The target is a DUF177 domain-containing protein from unclassified Chlamydiota.

Target sequence: MKQVFKIYIDQIHDGKTLSFDKYLSKEDFEIEDEENLIFEKPFHLKLKAYLADDLIIINYDVNFYVKIHCSICNELTEIEHDLKNQYFTKEVSSISLCFNPLEEIKSSCLIEIPPYVECKNNCPSREDIKKYFKKEDNKHFPFSKIEE

Starting minibinder: QSDNEKLIELFEQLVEAIENGDEERVKQVMKEIYRINSKVAQKLNELFAEMDDNPEKFIEIFKEQIEKAKQGKGSNSAEMILRGLASAVQAELQ

Co-folded model of the target and the binder:
């Protein structure tokens, strides 16, 4: 049976801070590849958890890579995402023994991925932008369907 | 039932409550979303606020994203709804 990442309350009471710095897989986060989001490299998670009054504070950095289709040419392009100094809270009263912080971290990772990316060296099809001043007169540009 | 599946059901309940004008139900559903996943709730609230001037369009977009995600039935479905919603909201504001 696969172990689920858990933070236990007794690890963080009495002024204790739990620290975690490891590489995790997409399976650890329960992230599945999507048509336009492919994860092939590990996630680097640095996490601290501690109590502040009646709240559990989870502060973290996460670095990961995702392949996404270029908005212009549709080739897969790998981008790095580095989320620094992120946090969320949980009420101590809502936790009986332990909780899994990876569910909310997964959401931050996926939600923060930009919906549109271009190839690193600017997509070749984008070079026609310099011709916008003459635009639409002759459609030998990559957007030939646009001319009606 | 996974947390992702619970969130999808709550998204559907939220849309229904908003369409019915049931403000107490909206608050109850949002509180439950927050309890399950505060990041999802926070992002959803941000998108609501960005579309404050056109709530009917926001609901239309939200319903479209929920329907699309239900066809996929993946573990990322709640996040994919929010990603699609954010993209569509950005396009609407431009």
């Amino acid at each position: 049976m696969k172990q689920v990442f858990k933070i236990y309350i007794d690890q963080i009471h009495d002024g204790k801070t739990l620290s975690f710095d490891k590489y995790l897989s997409k399976e650890d986060f329960e992230i599945e590849d999507e048509e336009n989001l492919i994860f092939e490299k590990p996630f680097h998670l640095k996490l601290k958890a501690y109590l502040a009054d009646d709240l559990i504070i989870i502060n973290y950095d996460v670095n990961f890579y995702v392949k996404i289709h270029c908005s212009i040419c549709n080739e897969l392009t790998e981008i790095e995402h580095d989320l620094k100094n992120q946090y969320f809270t949980k009420e101590v009263s809502s936790i009986s023994l332990c909780f899994n912080p990876l569910e909310e971290i997964k959401s931050s990772c996926l939600i923060e991925i930009p919906p549109y990316v271009e190839c690193k060296n600017n997509c070749p099809s984008r070079e026609d932008i310099k011709k916008y001043f003459k635009k639409e007169d002759n459609k030998h540009f990559p957007f030939s369907k646009i001319e009606e | 039932q996974s947390d992702n599946e619970k969130l999808i059901e709550l998204f559907e309940q939220l849309v229904e409550a908003i369409e019915n004008g049931d403000e107490e139900r909206v608050k109850q559903v949002m509180k439950e979303i927050y309890r399950i996943n505060s990041k999802v709730a926070q992002k959803l609230n941000e998108l609501f606020a960005e579309m404050d001037d056109n709530p009917e369009k926001f609901i239309e977009i939200f319903k479209e994203q929920i329907e699309k995600a239900k066809q996929g039935k993946g573990s990322n479905s709640a996040e994919m709804i929010l990603r699609g919603l954010a993209s569509a909201v950005q396009a609407e504001l431009q």

All structures and binding effects described here are computed predictions, not measurements.

## Trial 1

Binder Ile36 grazes the target, while Asn37 packs against target Glu104 and hydrogen-bonds to Ser107. What do I36V and N37D do?

The pair is predicted to be deleterious, so the starting design remains the current lead. Asp37 keeps both contacts but puts a negative charge beside Glu104, a likely source of repulsion. Val36 stays peripheral.

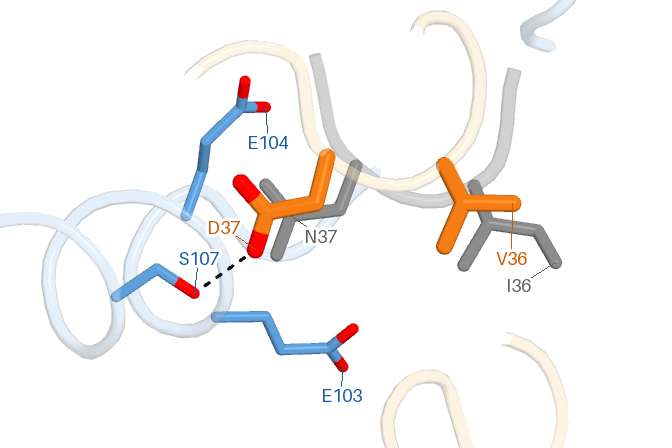
N37D and I36V near target Glu103, Glu104 and Ser107, with old side chains gray, new ones orange and target residues blue. Throughout, dashed lines are the polar contacts of just the one model drawn; a bond that most other predictions lack is treated as absent in the text.

## Trial 2

Binder Ser38 hydrogen-bonds to target Glu104, and Glu79 hydrogen-bonds to target Ser107 and rests against Leu110. How do S38D and E79L fare?

They score far below the current lead, and no reliable binding arrangement emerges. Aspartate may repel Glu104, and leucine cannot supply the side-chain bond to Ser107, but either explanation is conjecture.

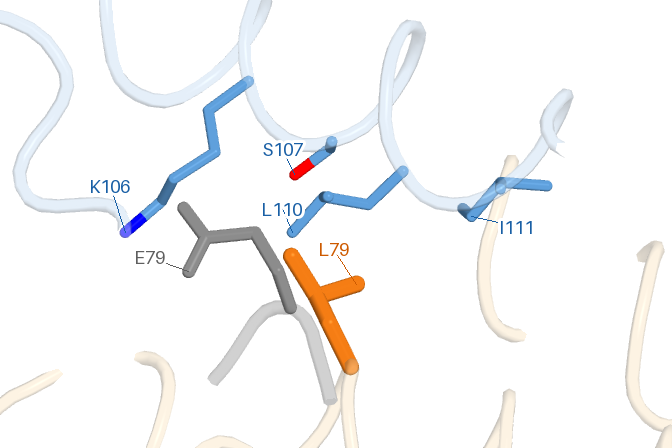
E79L with target Lys106, Ser107, Leu110 and Ile111.

## Trial 3

Binder Lys39 only skims the target around Glu104, Ser107 and Ser108. Ser75, in a loop, hydrogen-bonds to target Glu30, Glu32 and Lys106. What follows from K39V and S75K?

The design is predicted to bind better and becomes the current lead. Val39 nestles against target Phe88, Glu104, Ser107 and Ser108, while Lys75 only brushes target Glu34. Binder Tyr34 now engages target Thr89 and Glu91, and Arg35 forms a salt bridge with Glu91. A compact nonpolar residue at 39 plausibly seats this region better, though the mutations are not tested separately.

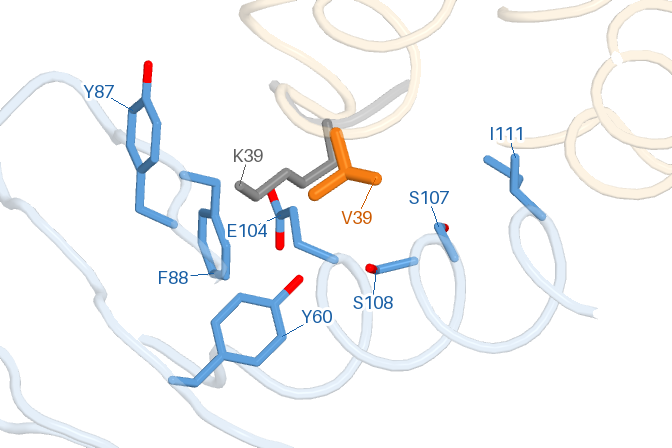
K39V among target Tyr60, Tyr87, Phe88, Glu104, Ser107, Ser108 and Ile111.

## Trial 4

Binder Arg35 pairs with target Glu91, Ile36 hardly reaches the target, and Met80 lies against target Leu37. What is the effect of R35A, I36Y and M80K?

The trio comes out far behind in the prediction and is dropped. The binder shifts, Ala35 loses contact, Tyr36 stays marginal, and Lys80 lies against target Glu34 instead of Leu37. Replacing a hydrophobic partner of Leu37 with a charged one may contribute.

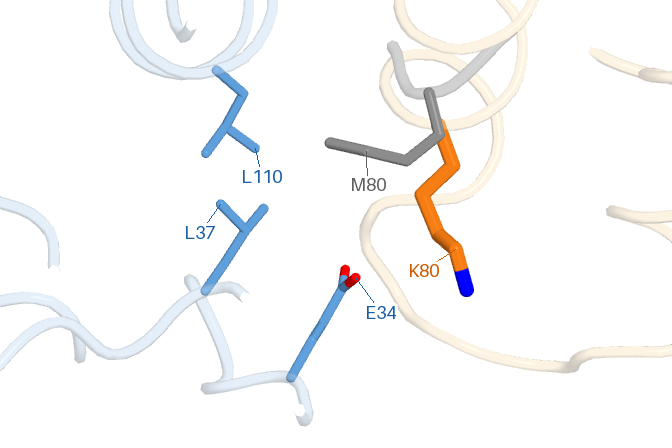
M80K with target Glu34, Leu37 and Leu110.

## Trial 5

Binder Arg35 has its salt bridge to target Glu91, and Lys75 lightly touches target Glu34. How do R35Y and K75R compare?

They are predicted to be neutral, leaving the current lead in place. Tyr35 hydrogen-bonds to Glu91 and packs against it and target Ser94, while Arg75 forms a salt bridge with target Glu32. These exposed polar contacts may simply offset the one given up.

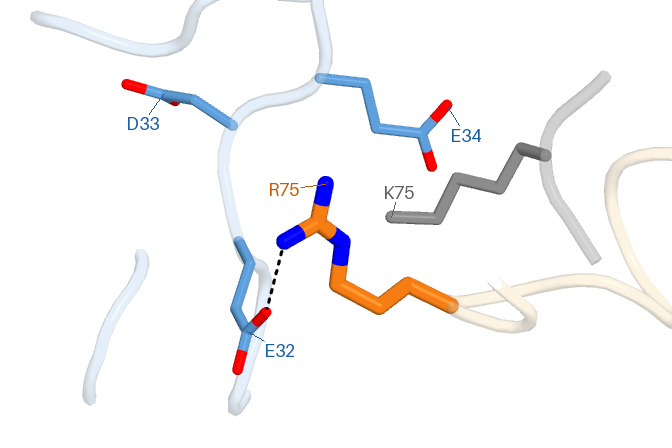
K75R near target Glu32, Asp33 and Glu34, with the old binder overlaid on the new pose.

## Trial 6

Binder Tyr34 contacts target Thr89 and Glu91, Val39 sits against target Phe88 and its neighbors, and Gln42 grazes target Tyr87. What happens with Y34H, V39A and Q42R?

Predicted binding is much worse, and none is kept. The binder moves, His34 has no stable contact, Ala39 makes only a backbone hydrogen bond to target Glu104, and Arg42 scarcely reaches that residue. The smaller side chains at 34 and 39 probably leave this patch underfilled.

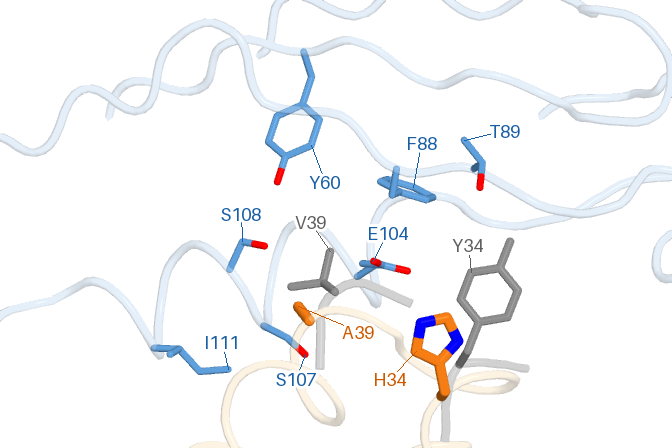
V39A and Y34H with target Tyr60, Phe88, Thr89, Glu104, Ser107, Ser108 and Ile111.

## Trial 7

Binder Arg35 pairs with target Glu91. Arg83 packs against target Leu37 and Ile113 and bonds to the backbone of Ile113 and Pro114. Where do R35K and R83N land?

They score about level with the current lead, which stays. In a shifted pose, Lys35 loses contact, while Asn83 hydrogen-bonds to the target backbone at Leu110, Ile111 and Ile113. This suggests that the salt bridge is dispensable and that position 83 needs a hydrogen-bond donor more than a positive charge.

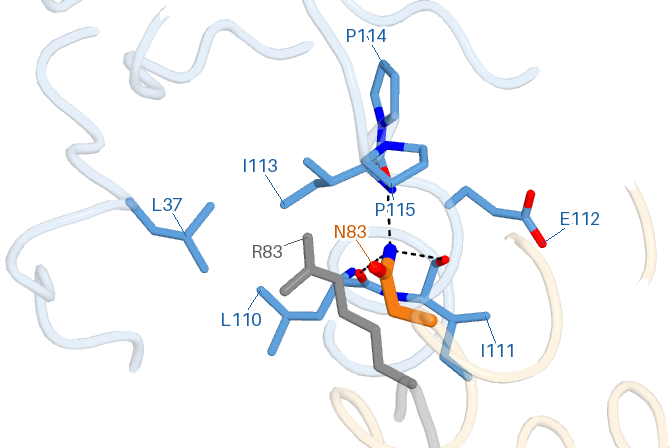
R83N with target Leu37 and the stretch from Leu110 to Pro115.

## Trial 8

Binder Ile36 is at the fringe of the interface, and Asn37 contacts target Glu104 and Ser107. What do I36Y and N37Y bring?

They are predicted to be strongly deleterious and are discarded. Both tyrosines make only glancing contact, the bond to Ser107 disappears, and binder Tyr34 lets go of target Thr89 and Glu91 as the pose changes. A large ring may not fit where asparagine does.

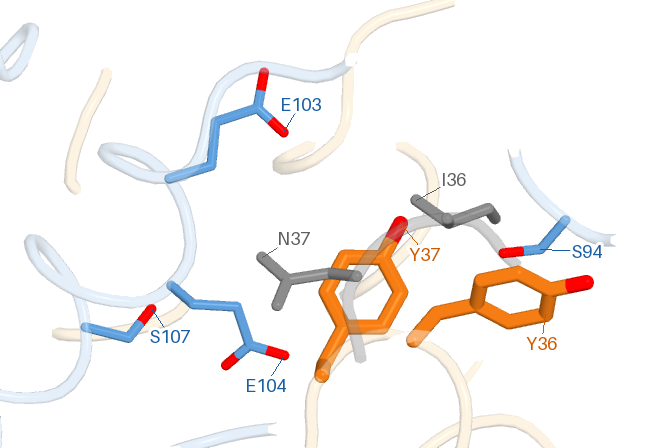
N37Y and I36Y near target Ser94, Glu103, Glu104 and Ser107.

## Trial 9

Binder Gly74, in a loop, and Ala88 and Glu92, in a helix, have no consistent target contact. What comes of G74S, A88L and E92A?

The design comes out ahead in the prediction, and all three mutations enter the current lead. Ser74 hydrogen-bonds to target Glu34, and binder Arg83 gains packing against target Ile111, although Arg35 loses its salt bridge. The new hydrogen bond may help. Leu88 and Ala92 remain off the interface, so contacts cannot explain any part they play.

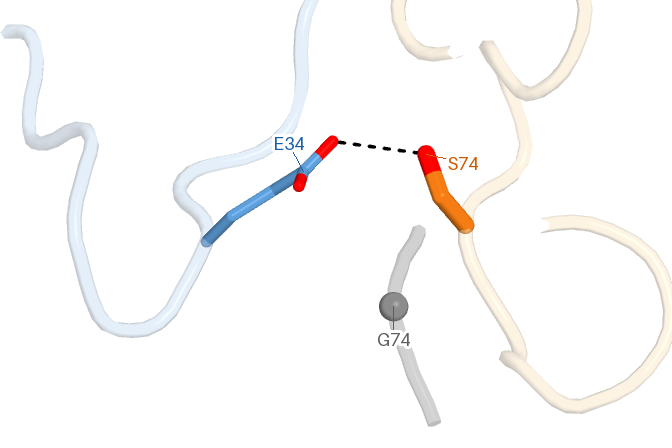
G74S beside target Glu34, with the old binder overlaid on the new pose.

## Trial 10

Binder Tyr34 hydrogen-bonds to target Thr89 and packs against Glu91, while Ser74 bonds to target Glu34. How do Y34W and S74D perform?

They score below the current lead and are not adopted. Trp34 packs against target Leu55, Thr89 and Glu91 but lacks the hydrogen bond, and Asp74 brings a like charge close to Glu34. The extra packing apparently cannot cover these costs.

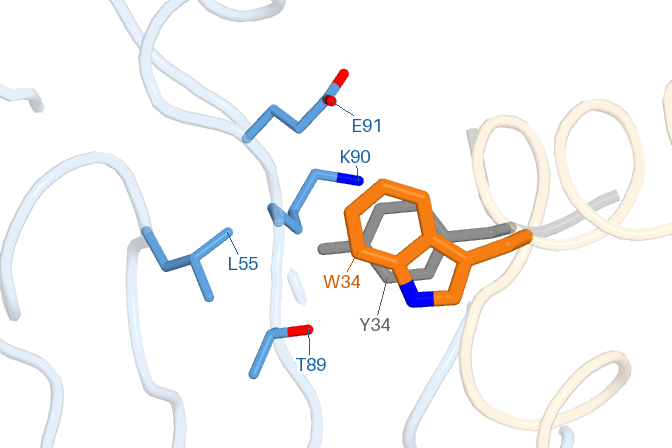
Y34W with target Leu55, Thr89, Lys90 and Glu91.

## Trial 11

Binder Ser74 hydrogen-bonds to target Glu34, and Leu82 rests on target Ile111. What results from S74I and L82F?

The design is predicted to bind far worse and is set aside. The binder shifts, leaving Ile74 and Phe82 in only faint contact with those partners. Isoleucine has no hydroxyl to offer Glu34, and phenylalanine may be too bulky beside Ile111.

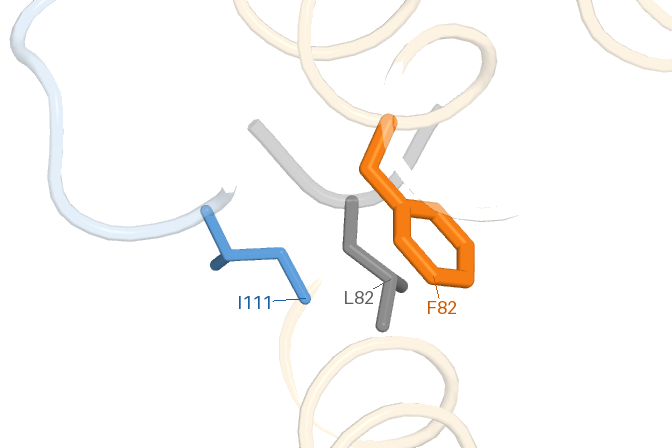
L82F beside target Ile111.

## Trial 12

Binder Val39 fits against target Phe88, and Leu82 against target Ile111. Glu79 bonds to target Ser107 and packs on Leu110 and Ile111, close to the like-charged Glu103. What do V39T, E79R and L82M do together?

They come out behind in the prediction, so the current lead holds. Arg79 forms a salt bridge with Glu103 but approaches the target's positive Lys106. Thr39 bonds to target Glu104 and leaves Phe88, while Met82 still meets Ile111. In the shifted pose, lost nonpolar packing may outweigh the new polar contacts.

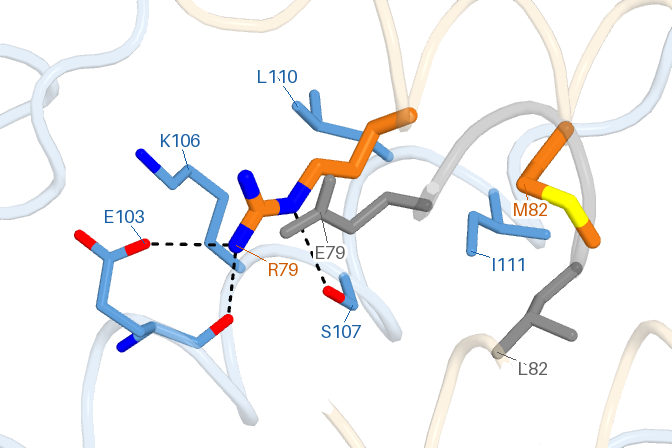
E79R and L82M with target Glu103, Lys106, Ser107, Leu110 and Ile111.

## Trial 13

Binder Tyr34 holds target Thr89 and Glu91, Asn37 contacts target Glu104 and Ser107, and Glu79 sits over target Ser107, Leu110 and Ile111. How do Y34R, N37H and E79R fare?

They score far below the current lead and are dropped. The pose changes and Arg34 finds no lasting partner, though His37 bonds to Glu104 and Ser107. Arg79 again pairs with target Glu103 near Lys106. Losing the tyrosine's contacts is a plausible cost, alongside repulsion from Lys106.

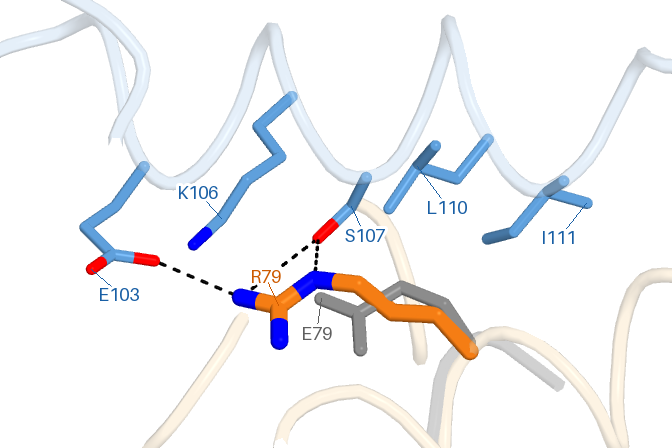
E79R with target Glu103, Lys106, Ser107, Leu110 and Ile111.

## Trial 14

Binder Lys43 packs against target Ile111 and forms a salt bridge with Glu112, while Glu79 bonds to target Ser107. What follows from K43R and E79F?

The pair is predicted to be highly deleterious and is not kept. The complex is too uncertain to read contacts from. Arginine preserves the charge, so suspicion falls more on phenylalanine, which, like leucine earlier, cannot bond to Ser107.

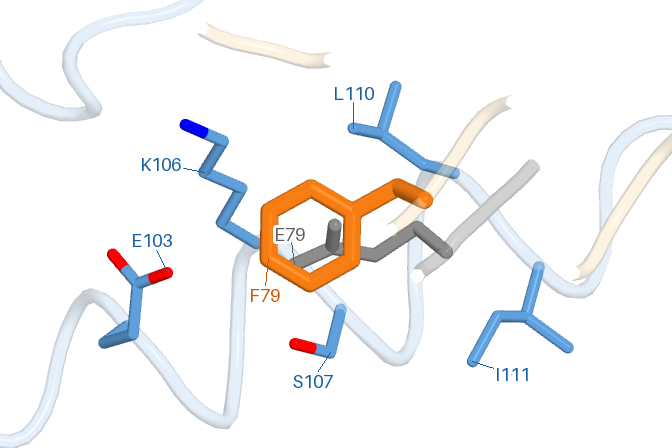
E79F with target Glu103, Lys106, Ser107, Leu110 and Ile111.

## Trial 15

Binder Leu82 and Arg83 both pack against target Ile111, and Arg83 also bonds to the target backbone at Ile113 and Pro114. What is the effect of L82F and R83E?

Predicted binding is much worse, and the current lead stands. Phe82 keeps its contact, but Glu83 only rests against target Pro115. Unlike arginine or asparagine, glutamate cannot donate hydrogen bonds to backbone carbonyls, which likely matters here. Phe82 may share the blame.

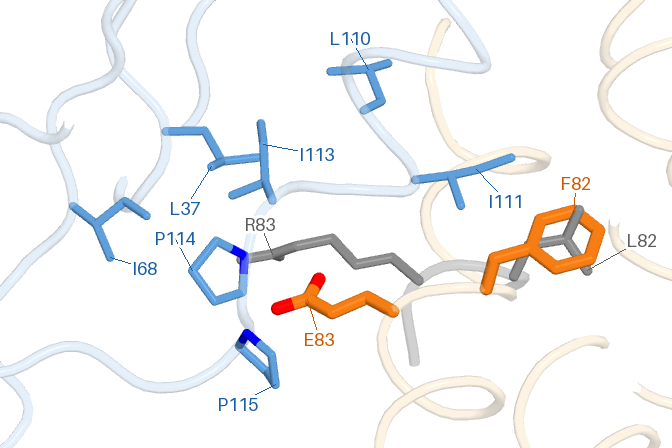
R83E and L82F with target Leu37, Ile68, Leu110, Ile111, Ile113, Pro114 and Pro115.

## Trial 16

Binder Glu79 contacts target Ser107, Leu110 and Ile111, and Leu82 adjoins it on Ile111. How do E79N and L82R compare?

They come out far behind in the prediction and are discarded. Asn79 bonds to target Glu34, while Arg82 takes over the contacts of Glu79 and pairs with target Glu103. The accompanying shift probably costs more than this gains: binder Lys75 loses a salt bridge to target Glu32, and Met80 leaves target Leu37.

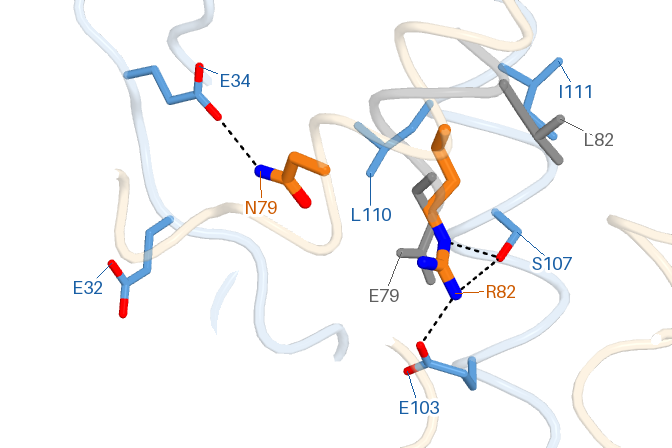
E79N and L82R with target Glu32, Glu34, Glu103, Ser107, Leu110 and Ile111, with the old binder overlaid on the new pose.

## What the target wants

The best design, from trial 9, carries K39V, G74S, S75K, A88L and E92A. It is predicted to bind far better than the start, with a confidently modelled interface.

Final sequence: QSDNEKLIELFEQLVEAIENGDEERVKQVMKEIYRINSVVAQKLNELFAEMDDNPEKFIEIFKEQIEKAKQGKSKNSAEMILRGLASLVQAALQ

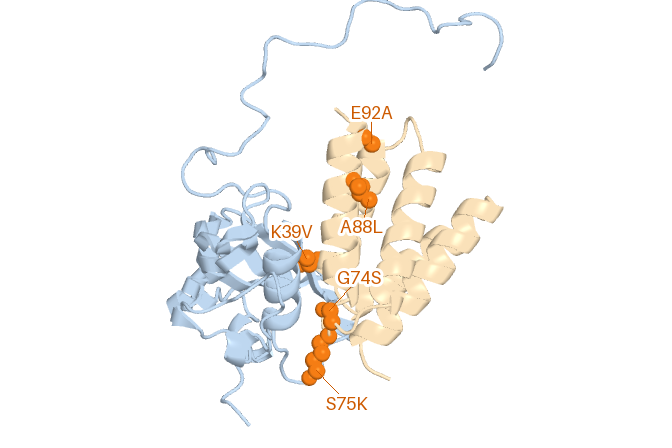
The final complex, with the target pale blue, the binder pale orange and side chains that differ from the start as orange spheres.

Since mutations come in groups, individual preferences are inferences. Along the target helix from Glu104 to Glu112, the predictions favor a small neutral hydrogen-bonder at binder position 37, compact nonpolar valine at 39, and lysine at 43 to pair with Glu112. Binder Glu79, Met80 and Leu82 cover target Leu37, Ser107, Leu110 and Ile111, and every design replacing one of them scores lower.

At the edges, the predictions favor tyrosine at 34 for target Thr89 and Glu91, serine at 74 for target Glu34, a positive residue at 75 near target Glu32, and a donor such as arginine or asparagine at 83 for the target backbone around Ile113. Position 35 appears tolerant.

They disfavor new acidic side chains at 37, 38, 74 and 83, bulky rings at 37, 79 and 82, and salt bridges gained at the expense of existing packing.